# Minibinder substitutions against an Actinomycetes polyketide cyclase/dehydrase/lipid transport protein

Target sequence: MNVVLTGKLTVARPPEQAFELFTARGEERWVPGWQPRFPAPAPDDSAPGTVFETSADGRTTTWVVADRTPGRRVRYARVLPGVTAGTVTVELAEGAGGHSDVTVTYELTALTAAAEPELREFAAGYAGMLRHWSDAIAAALTEMDGGE

Starting binder: SKFLEGFPGFPPFFSSEMKKLIKEVVEMLEEKGVDPDDPQVARLIYKALRKLPGASPEKKVEFILRELKRLRKK

In silico complex, binder last:
């Protein structure tokens, strides 16, 4: 089973600033519980070839930065062993009023038949996930602007 | 609520514990007549999760209600 899911959100920052929210460390600013770990030193955490890990429920996802165009695009390969593998691509374009139009694409393959029901549920909820991203980012940006 | 319907069951950055916590917070807000599908409320839920990571669901709801009153008085 393979899915390709594309959706959009708006970020209230121009692309150069909005891009910083979609790096491994940048996501700490708005993703609750996000704690990327770097097995090797990674001063530039979005440089192609950079590896980081995240964990939930005793399972570890490995992420590799596949490519990057600063301020415009970043692509990650990700593997959750025995469950899913694929890519996440974030693309940014200038939007109205100094905002960014952000396109997020998940391409995932279930590595076992047991993972297929959860992948179907992820696909069905994808638009809602991006609404949650938008709300979480908006909350974080409001705090930065207001000093809290 | 649509908040819970769009909440992803698969993304690895939300643990089962985090999902359960969010469900409890949303249900308590609904019990108090607060609409979690209101974008202002949704943003406050995320703020509470980041600012009060060790706090109980009850303390998170108290924070959300306080912040909501403050924002709506402007």

All structures and effects on binding here are computed, not measured, and reflect how a structure prediction model judges the interface.

## Helices 1 and 3 and the target's His132 face

Step 1 makes four substitutions in the binder: phenylalanine 7 to tyrosine, phenylalanine 10 to isoleucine, glutamate 17 to aspartate and tyrosine 46 to phenylalanine. The variant scores about level with the start, which remains the parent sequence. The smaller Ile10 keeps the target's Glu118 but loses Val83, Thr84 and Phe122. Phe46 still lies against target His132, Asp135 and Ala136, without the Pro32 contact or the hydrogen bond to His132. Gains and losses may be cancelling.

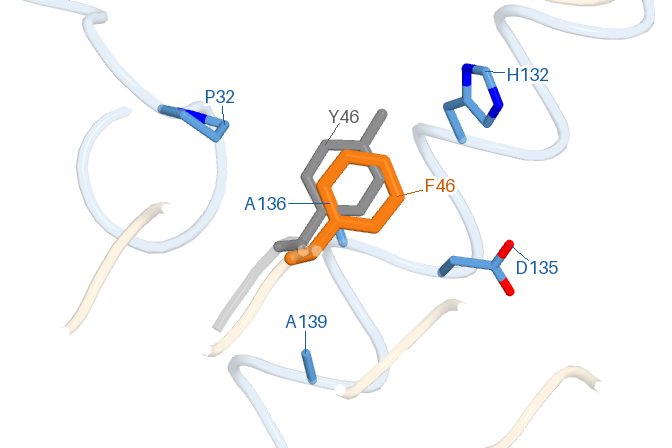
Tyrosine 46 to phenylalanine near target Pro32, His132 and Asp135, with the old side chain gray, the new one orange and the target blue. Throughout, dashed lines are the polar contacts of just the one model drawn; a bond that most other predictions lack is treated as absent in the text.

Step 2 changes proline 8 to leucine, phenylalanine 10 to tyrosine, proline 11 to tryptophan and arginine 43 to phenylalanine, and comes out behind in the prediction. The model cannot place this binder reliably. Replacing two prolines may reshape the segment facing target Phe122, and Phe43 offers no charge to target Asp135, but neither cause is isolated.

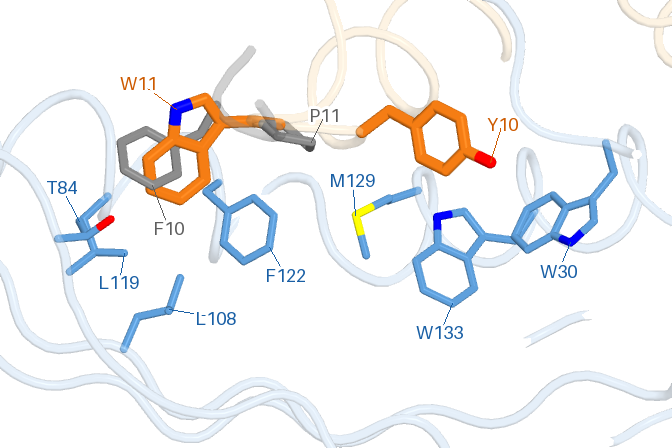
Phenylalanine 10 to tyrosine and proline 11 to tryptophan, laid onto the earlier pose near target Thr84, Leu108 and Phe122.

Step 3 combines phenylalanine 13 to proline, tyrosine 46 to glutamine, leucine 49 to lysine and arginine 50 to lysine. It scores far below the parent sequence, and its position on the target is uncertain. The original residues cover target Trp30, Val31, Pro32 and Trp34, so the variant probably strips too much nonpolar surface from this patch.

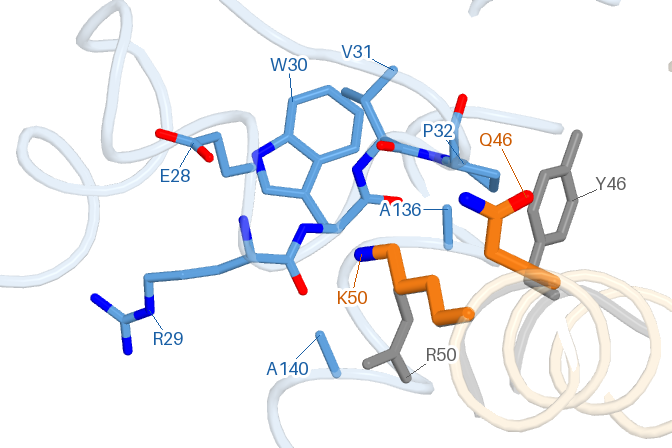
Tyrosine 46 to glutamine and arginine 50 to lysine, laid onto the earlier pose beside target Trp30, Pro32 and Ala136.

With lysine 2 to alanine, phenylalanine 3 to glutamate, tyrosine 46 to phenylalanine and leucine 49 to glutamine, step 4 is predicted to bind far worse. No dependable pose emerges. Polar groups replace the ring on target His132 and the leucine on target Pro32, plausibly weakening both contacts.

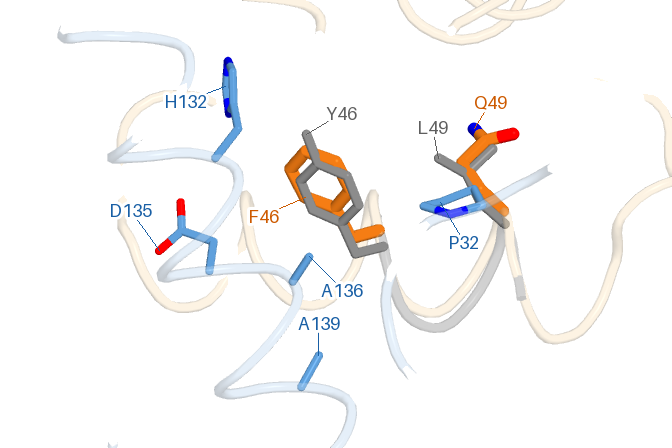
Tyrosine 46 to phenylalanine and leucine 49 to glutamine, with target Pro32, His132 and Asp135.

Step 5, phenylalanine 3 to tryptophan with proline 39 to alanine, leaves the prediction essentially unchanged and is not kept. Trp3 still rests on target His132, though the backbone hydrogen bond disappears. Position 39 has no lasting target contact in either form.

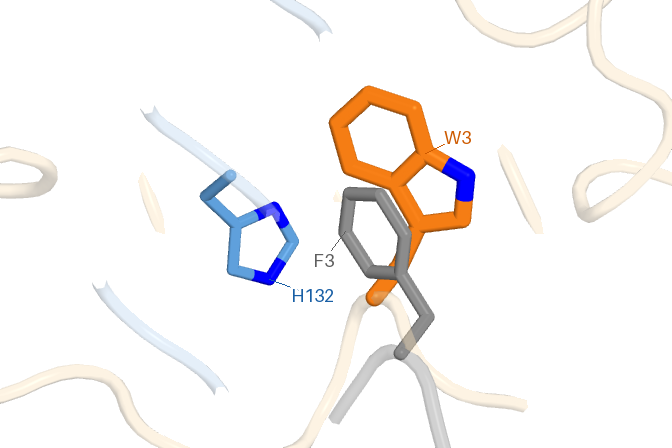
Phenylalanine 3 to tryptophan beside target His132.

Step 6 brings lysine 2 to tyrosine, phenylalanine 14 to valine, methionine 18 to phenylalanine and alanine 42 to tyrosine, and scores below the parent sequence. Both tyrosines hydrogen bond to target Asp135, and Tyr2 also to His132. However, Val14 leaves target Pro32 and the binder's Phe3 loses its backbone bond. The new bonds may not repay these losses.

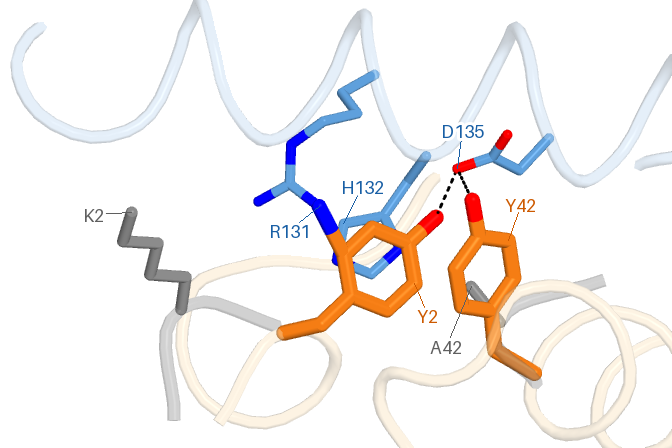
Lysine 2 to tyrosine and alanine 42 to tyrosine near target Arg131, His132 and Asp135.

## The binder's loop and the target surface around Phe122

Step 7, proline 12 to tyrosine with glutamate 17 to lysine, falls behind in the prediction. Tyr12 keeps target Arg78 and adds Leu108 and Phe122, while position 17 only grazes target Asp57 before and after. The extra contacts do not explain the decline; proline may help hold the loop's shape.

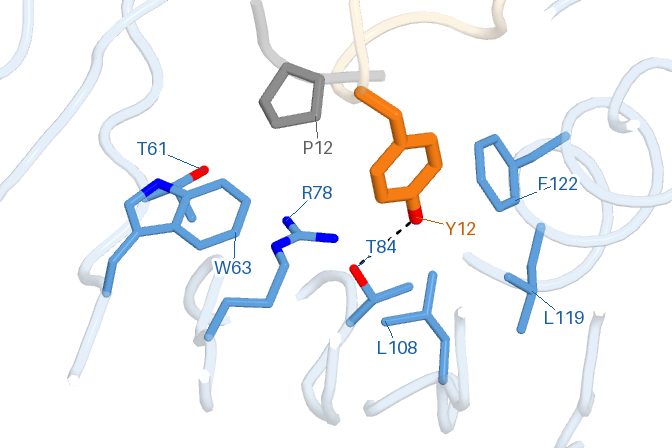
Proline 12 to tyrosine among target Arg78, Leu108 and Phe122.

Step 8 pairs phenylalanine 10 to tryptophan with arginine 50 to lysine and scores much the same, so the parent sequence stands. Trp10 shifts toward target Arg78, Leu80 and Leu108. Lys50 trades the salt bridge with target Glu143 for a hydrogen bond to the Glu28 backbone.

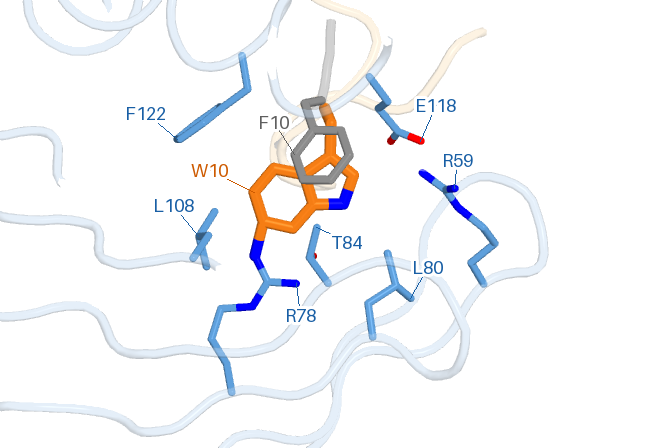
Phenylalanine 10 to tryptophan near target Arg78, Leu80, Leu108 and Glu118.

## The helix faces and their surroundings

Step 9 makes tyrosine 46 to phenylalanine alone. It is predicted to bind far better and becomes the parent sequence. The ring keeps target Pro32, His132, Asp135 and Ala136, giving up only the hydrogen bond to His132. Elsewhere, the binder's Pro8 gains target Phe122 and Pro11 gains Leu108. A hydroxyl in this snug site may cost more to bury than its bond returns. The accompanying substitutions apparently masked this benefit in steps 1 and 4.

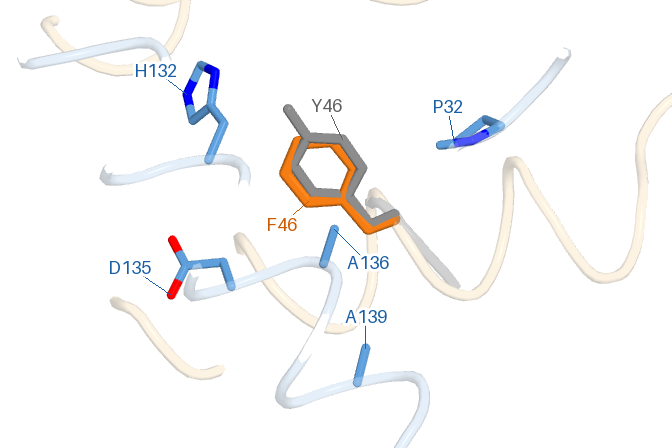
Tyrosine 46 to phenylalanine amid target Pro32, His132, Asp135 and Ala136.

Step 10 introduces proline 8 to lysine, phenylalanine 10 to tryptophan, proline 11 to serine and alanine 42 to serine. It comes out ahead in the prediction, and all four carry forward. Position 10 moves from around target Leu80, Val83 and Thr84 onto Met129, His132 and Trp133, hydrogen bonding to His132. Lys8 meets target Glu121, and Ser42 hydrogen bonds to Asp135. Tryptophan sits elsewhere in step 8, so replacing the prolines may allow this move, although no single substitution can take the credit.

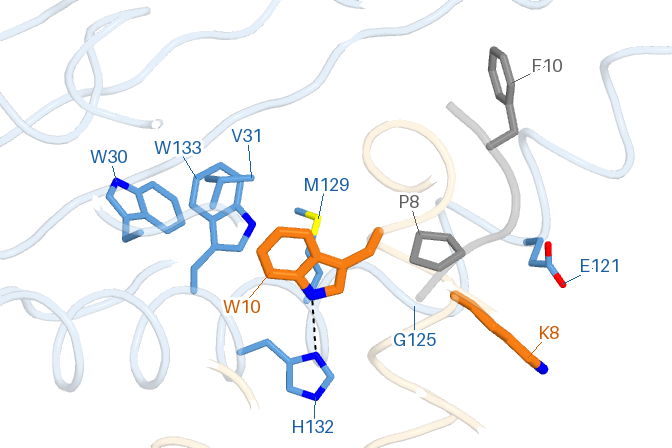
Phenylalanine 10 to tryptophan and proline 8 to lysine near target Glu121, Met129, His132 and Trp133, with the old binder laid onto the new pose.

Step 11, lysine 23 to arginine, makes no appreciable difference to the prediction and is dropped. Neither side chain, on helix 2, holds a contact with the target.

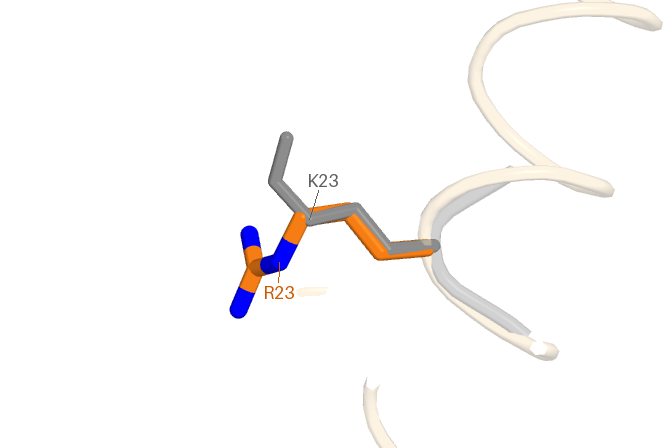
Lysine 23 to arginine, with no target residue close enough to draw.

Step 12 changes glycine 9 to glutamine, serine 11 to tyrosine, arginine 43 to asparagine and lysine 47 to aspartate. It scores far below the parent sequence and has no reliable pose. Gly9 lies close to target Phe122, Gly125, Tyr126 and Met129, where a side chain may not fit. The variant also removes Arg43's salt bridge with target Asp135 and adds negative charge near an acidic surface.

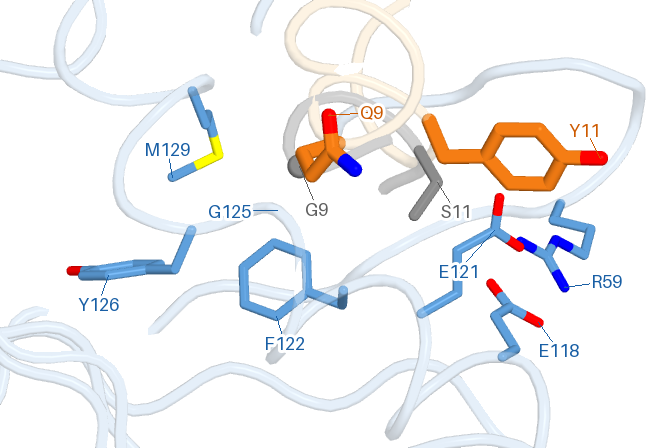
Glycine 9 to glutamine and serine 11 to tyrosine near target Glu118, Phe122, Gly125 and Met129.

Step 13, glutamate 5 to asparagine with phenylalanine 7 to tryptophan, is predicted to bind worse. Asn5 only brushes target Ala124 and Gly125, and Trp7 engages His132 more fully than Phe7 does. These contacts leave the decline unexplained.

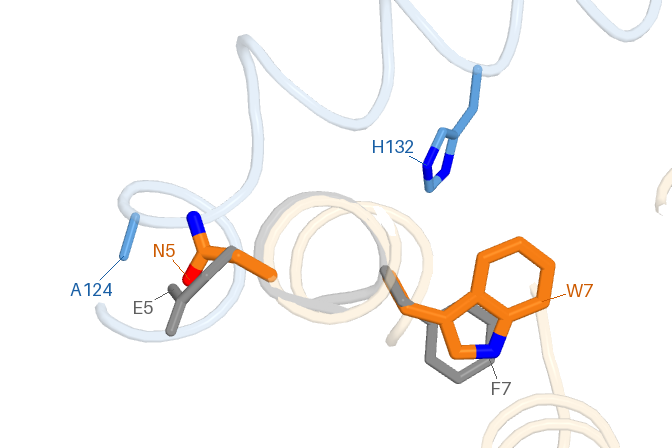
Phenylalanine 7 to tryptophan and glutamate 5 to asparagine near target Ala124 and His132.

## The target's Trp30 to Trp34 stretch and its neighbours

Step 14 joins phenylalanine 3 to glutamine with arginine 50 to tyrosine and lands far behind in the prediction. Gln3 still hydrogen bonds to target His132 but offers it no ring. Tyr50 lies on target Arg29, giving up arginine's backbone bond there, its Ala140 contact and its Glu143 salt bridge, which the binder's Lys47 takes over. Either substitution could be responsible.

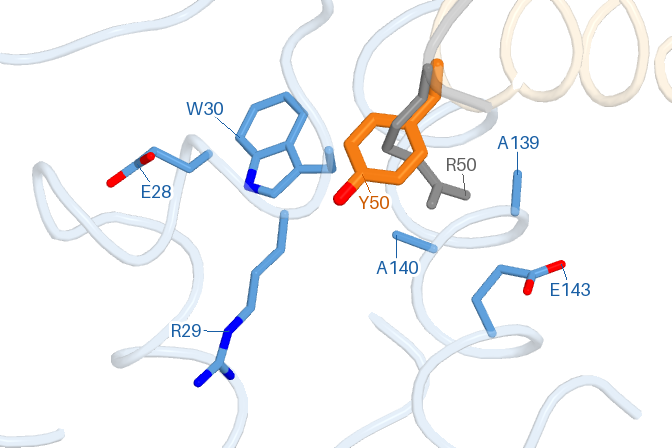
Arginine 50 to tyrosine near target Arg29, Ala140 and Glu143.

Step 15, phenylalanine 7 to leucine with arginine 50 to valine, scores above the parent sequence and replaces it. Leu7, like Phe7, scarcely reaches target His132. Val50 settles on target Trp30 and Pro32, while the binder's Lys47 pairs with Glu143 and Phe13 regains Val31. A compact nonpolar group seems to suit this spot when a neighbour supplies the charge, though Leu7 may contribute too.

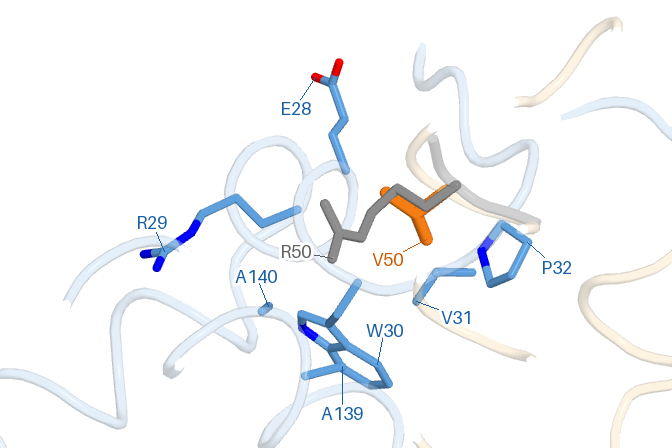
Arginine 50 to valine beside target Trp30 and Pro32.

Step 16 combines phenylalanine 13 to proline with glutamate 17 to lysine and is predicted to bind worse. Phe13 fills a hydrophobic site formed by target Val31, Trp34, Tyr106 and Trp133, of which proline reaches only Trp34. Position 17 remains marginal to target Asp57.

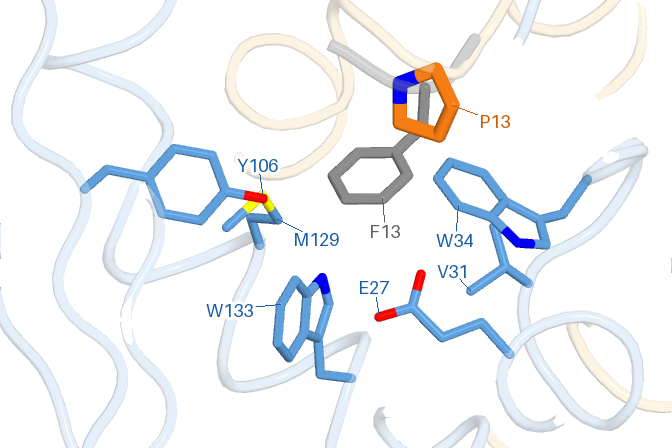
Phenylalanine 13 to proline among target Val31, Trp34, Tyr106 and Trp133.

Step 17 makes glutamate 17 to lysine alone and ties, roughly, with the parent sequence, which is retained. Lys17 has no lasting target contact. This points to Pro13 as the cause of the decline in step 16 and, less directly, to Tyr12 in step 7.

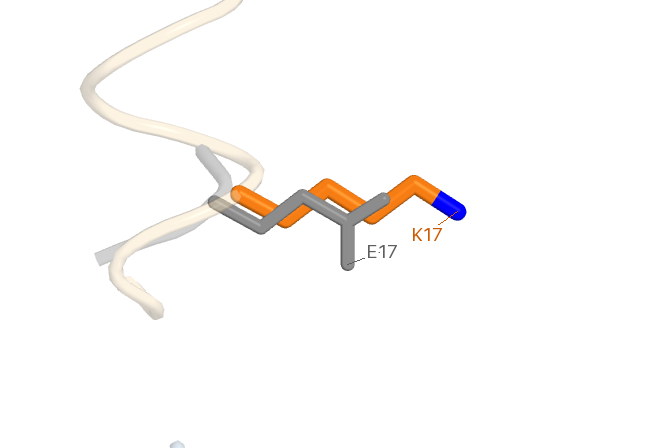
Glutamate 17 to lysine, with no target residue near enough to draw.

## What the target wants from a binder

The best design comes from step 15 and carries Leu7, Lys8, Trp10, Ser11, Ser42, Phe46 and Val50. It is predicted to bind far better than the start, with a confidently modelled interface.

Final binder: SKFLEGLKGWSPFFSSEMKKLIKEVVEMLEEKGVDPDDPQVSRLIFKALVKLPGASPEKKVEFILRELKRLRKK

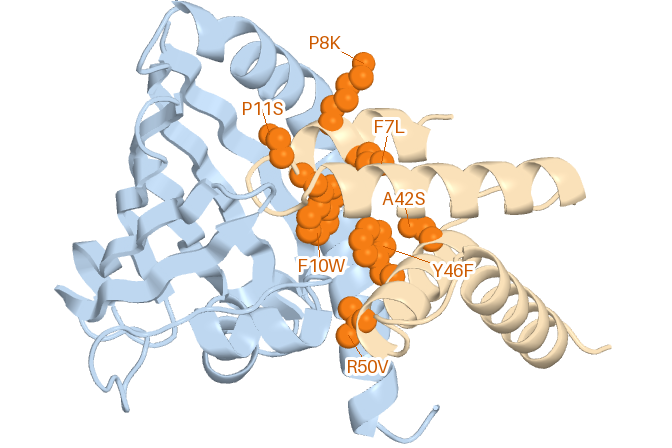
The final complex, with the target pale blue, the binder pale orange and side chains that differ from the start as orange spheres.

The predictions favor a hydrophobic core on the binder. The best evidence supports phenylalanine rather than tyrosine at 46, between target Pro32, His132 and Ala136, and keeping Phe13 in the site by target Trp34 and Trp133. The best design also places aromatic rings at 3 and 10 against target His132, and gathers nonpolar Phe14, Met18, Leu49 and Val50 around target Pro32.

At the rim, the favored design answers the target's acidic residues: Arg43 and Ser42 meet Asp135, Lys47 meets Glu143, Lys8 meets Glu121 and Ser16 meets Asp57. Binder positions 17 and 23 tolerate the substitutions tried singly.

The predictions disfavor proline at 13 and, on evidence from combined substitutions only, polar residues at 3 or 49, replacing Gly9 or Pro12, and removing the positive charges at 43 and 47. Added bulk or extra hydrogen bonds do not by themselves ensure better predicted binding.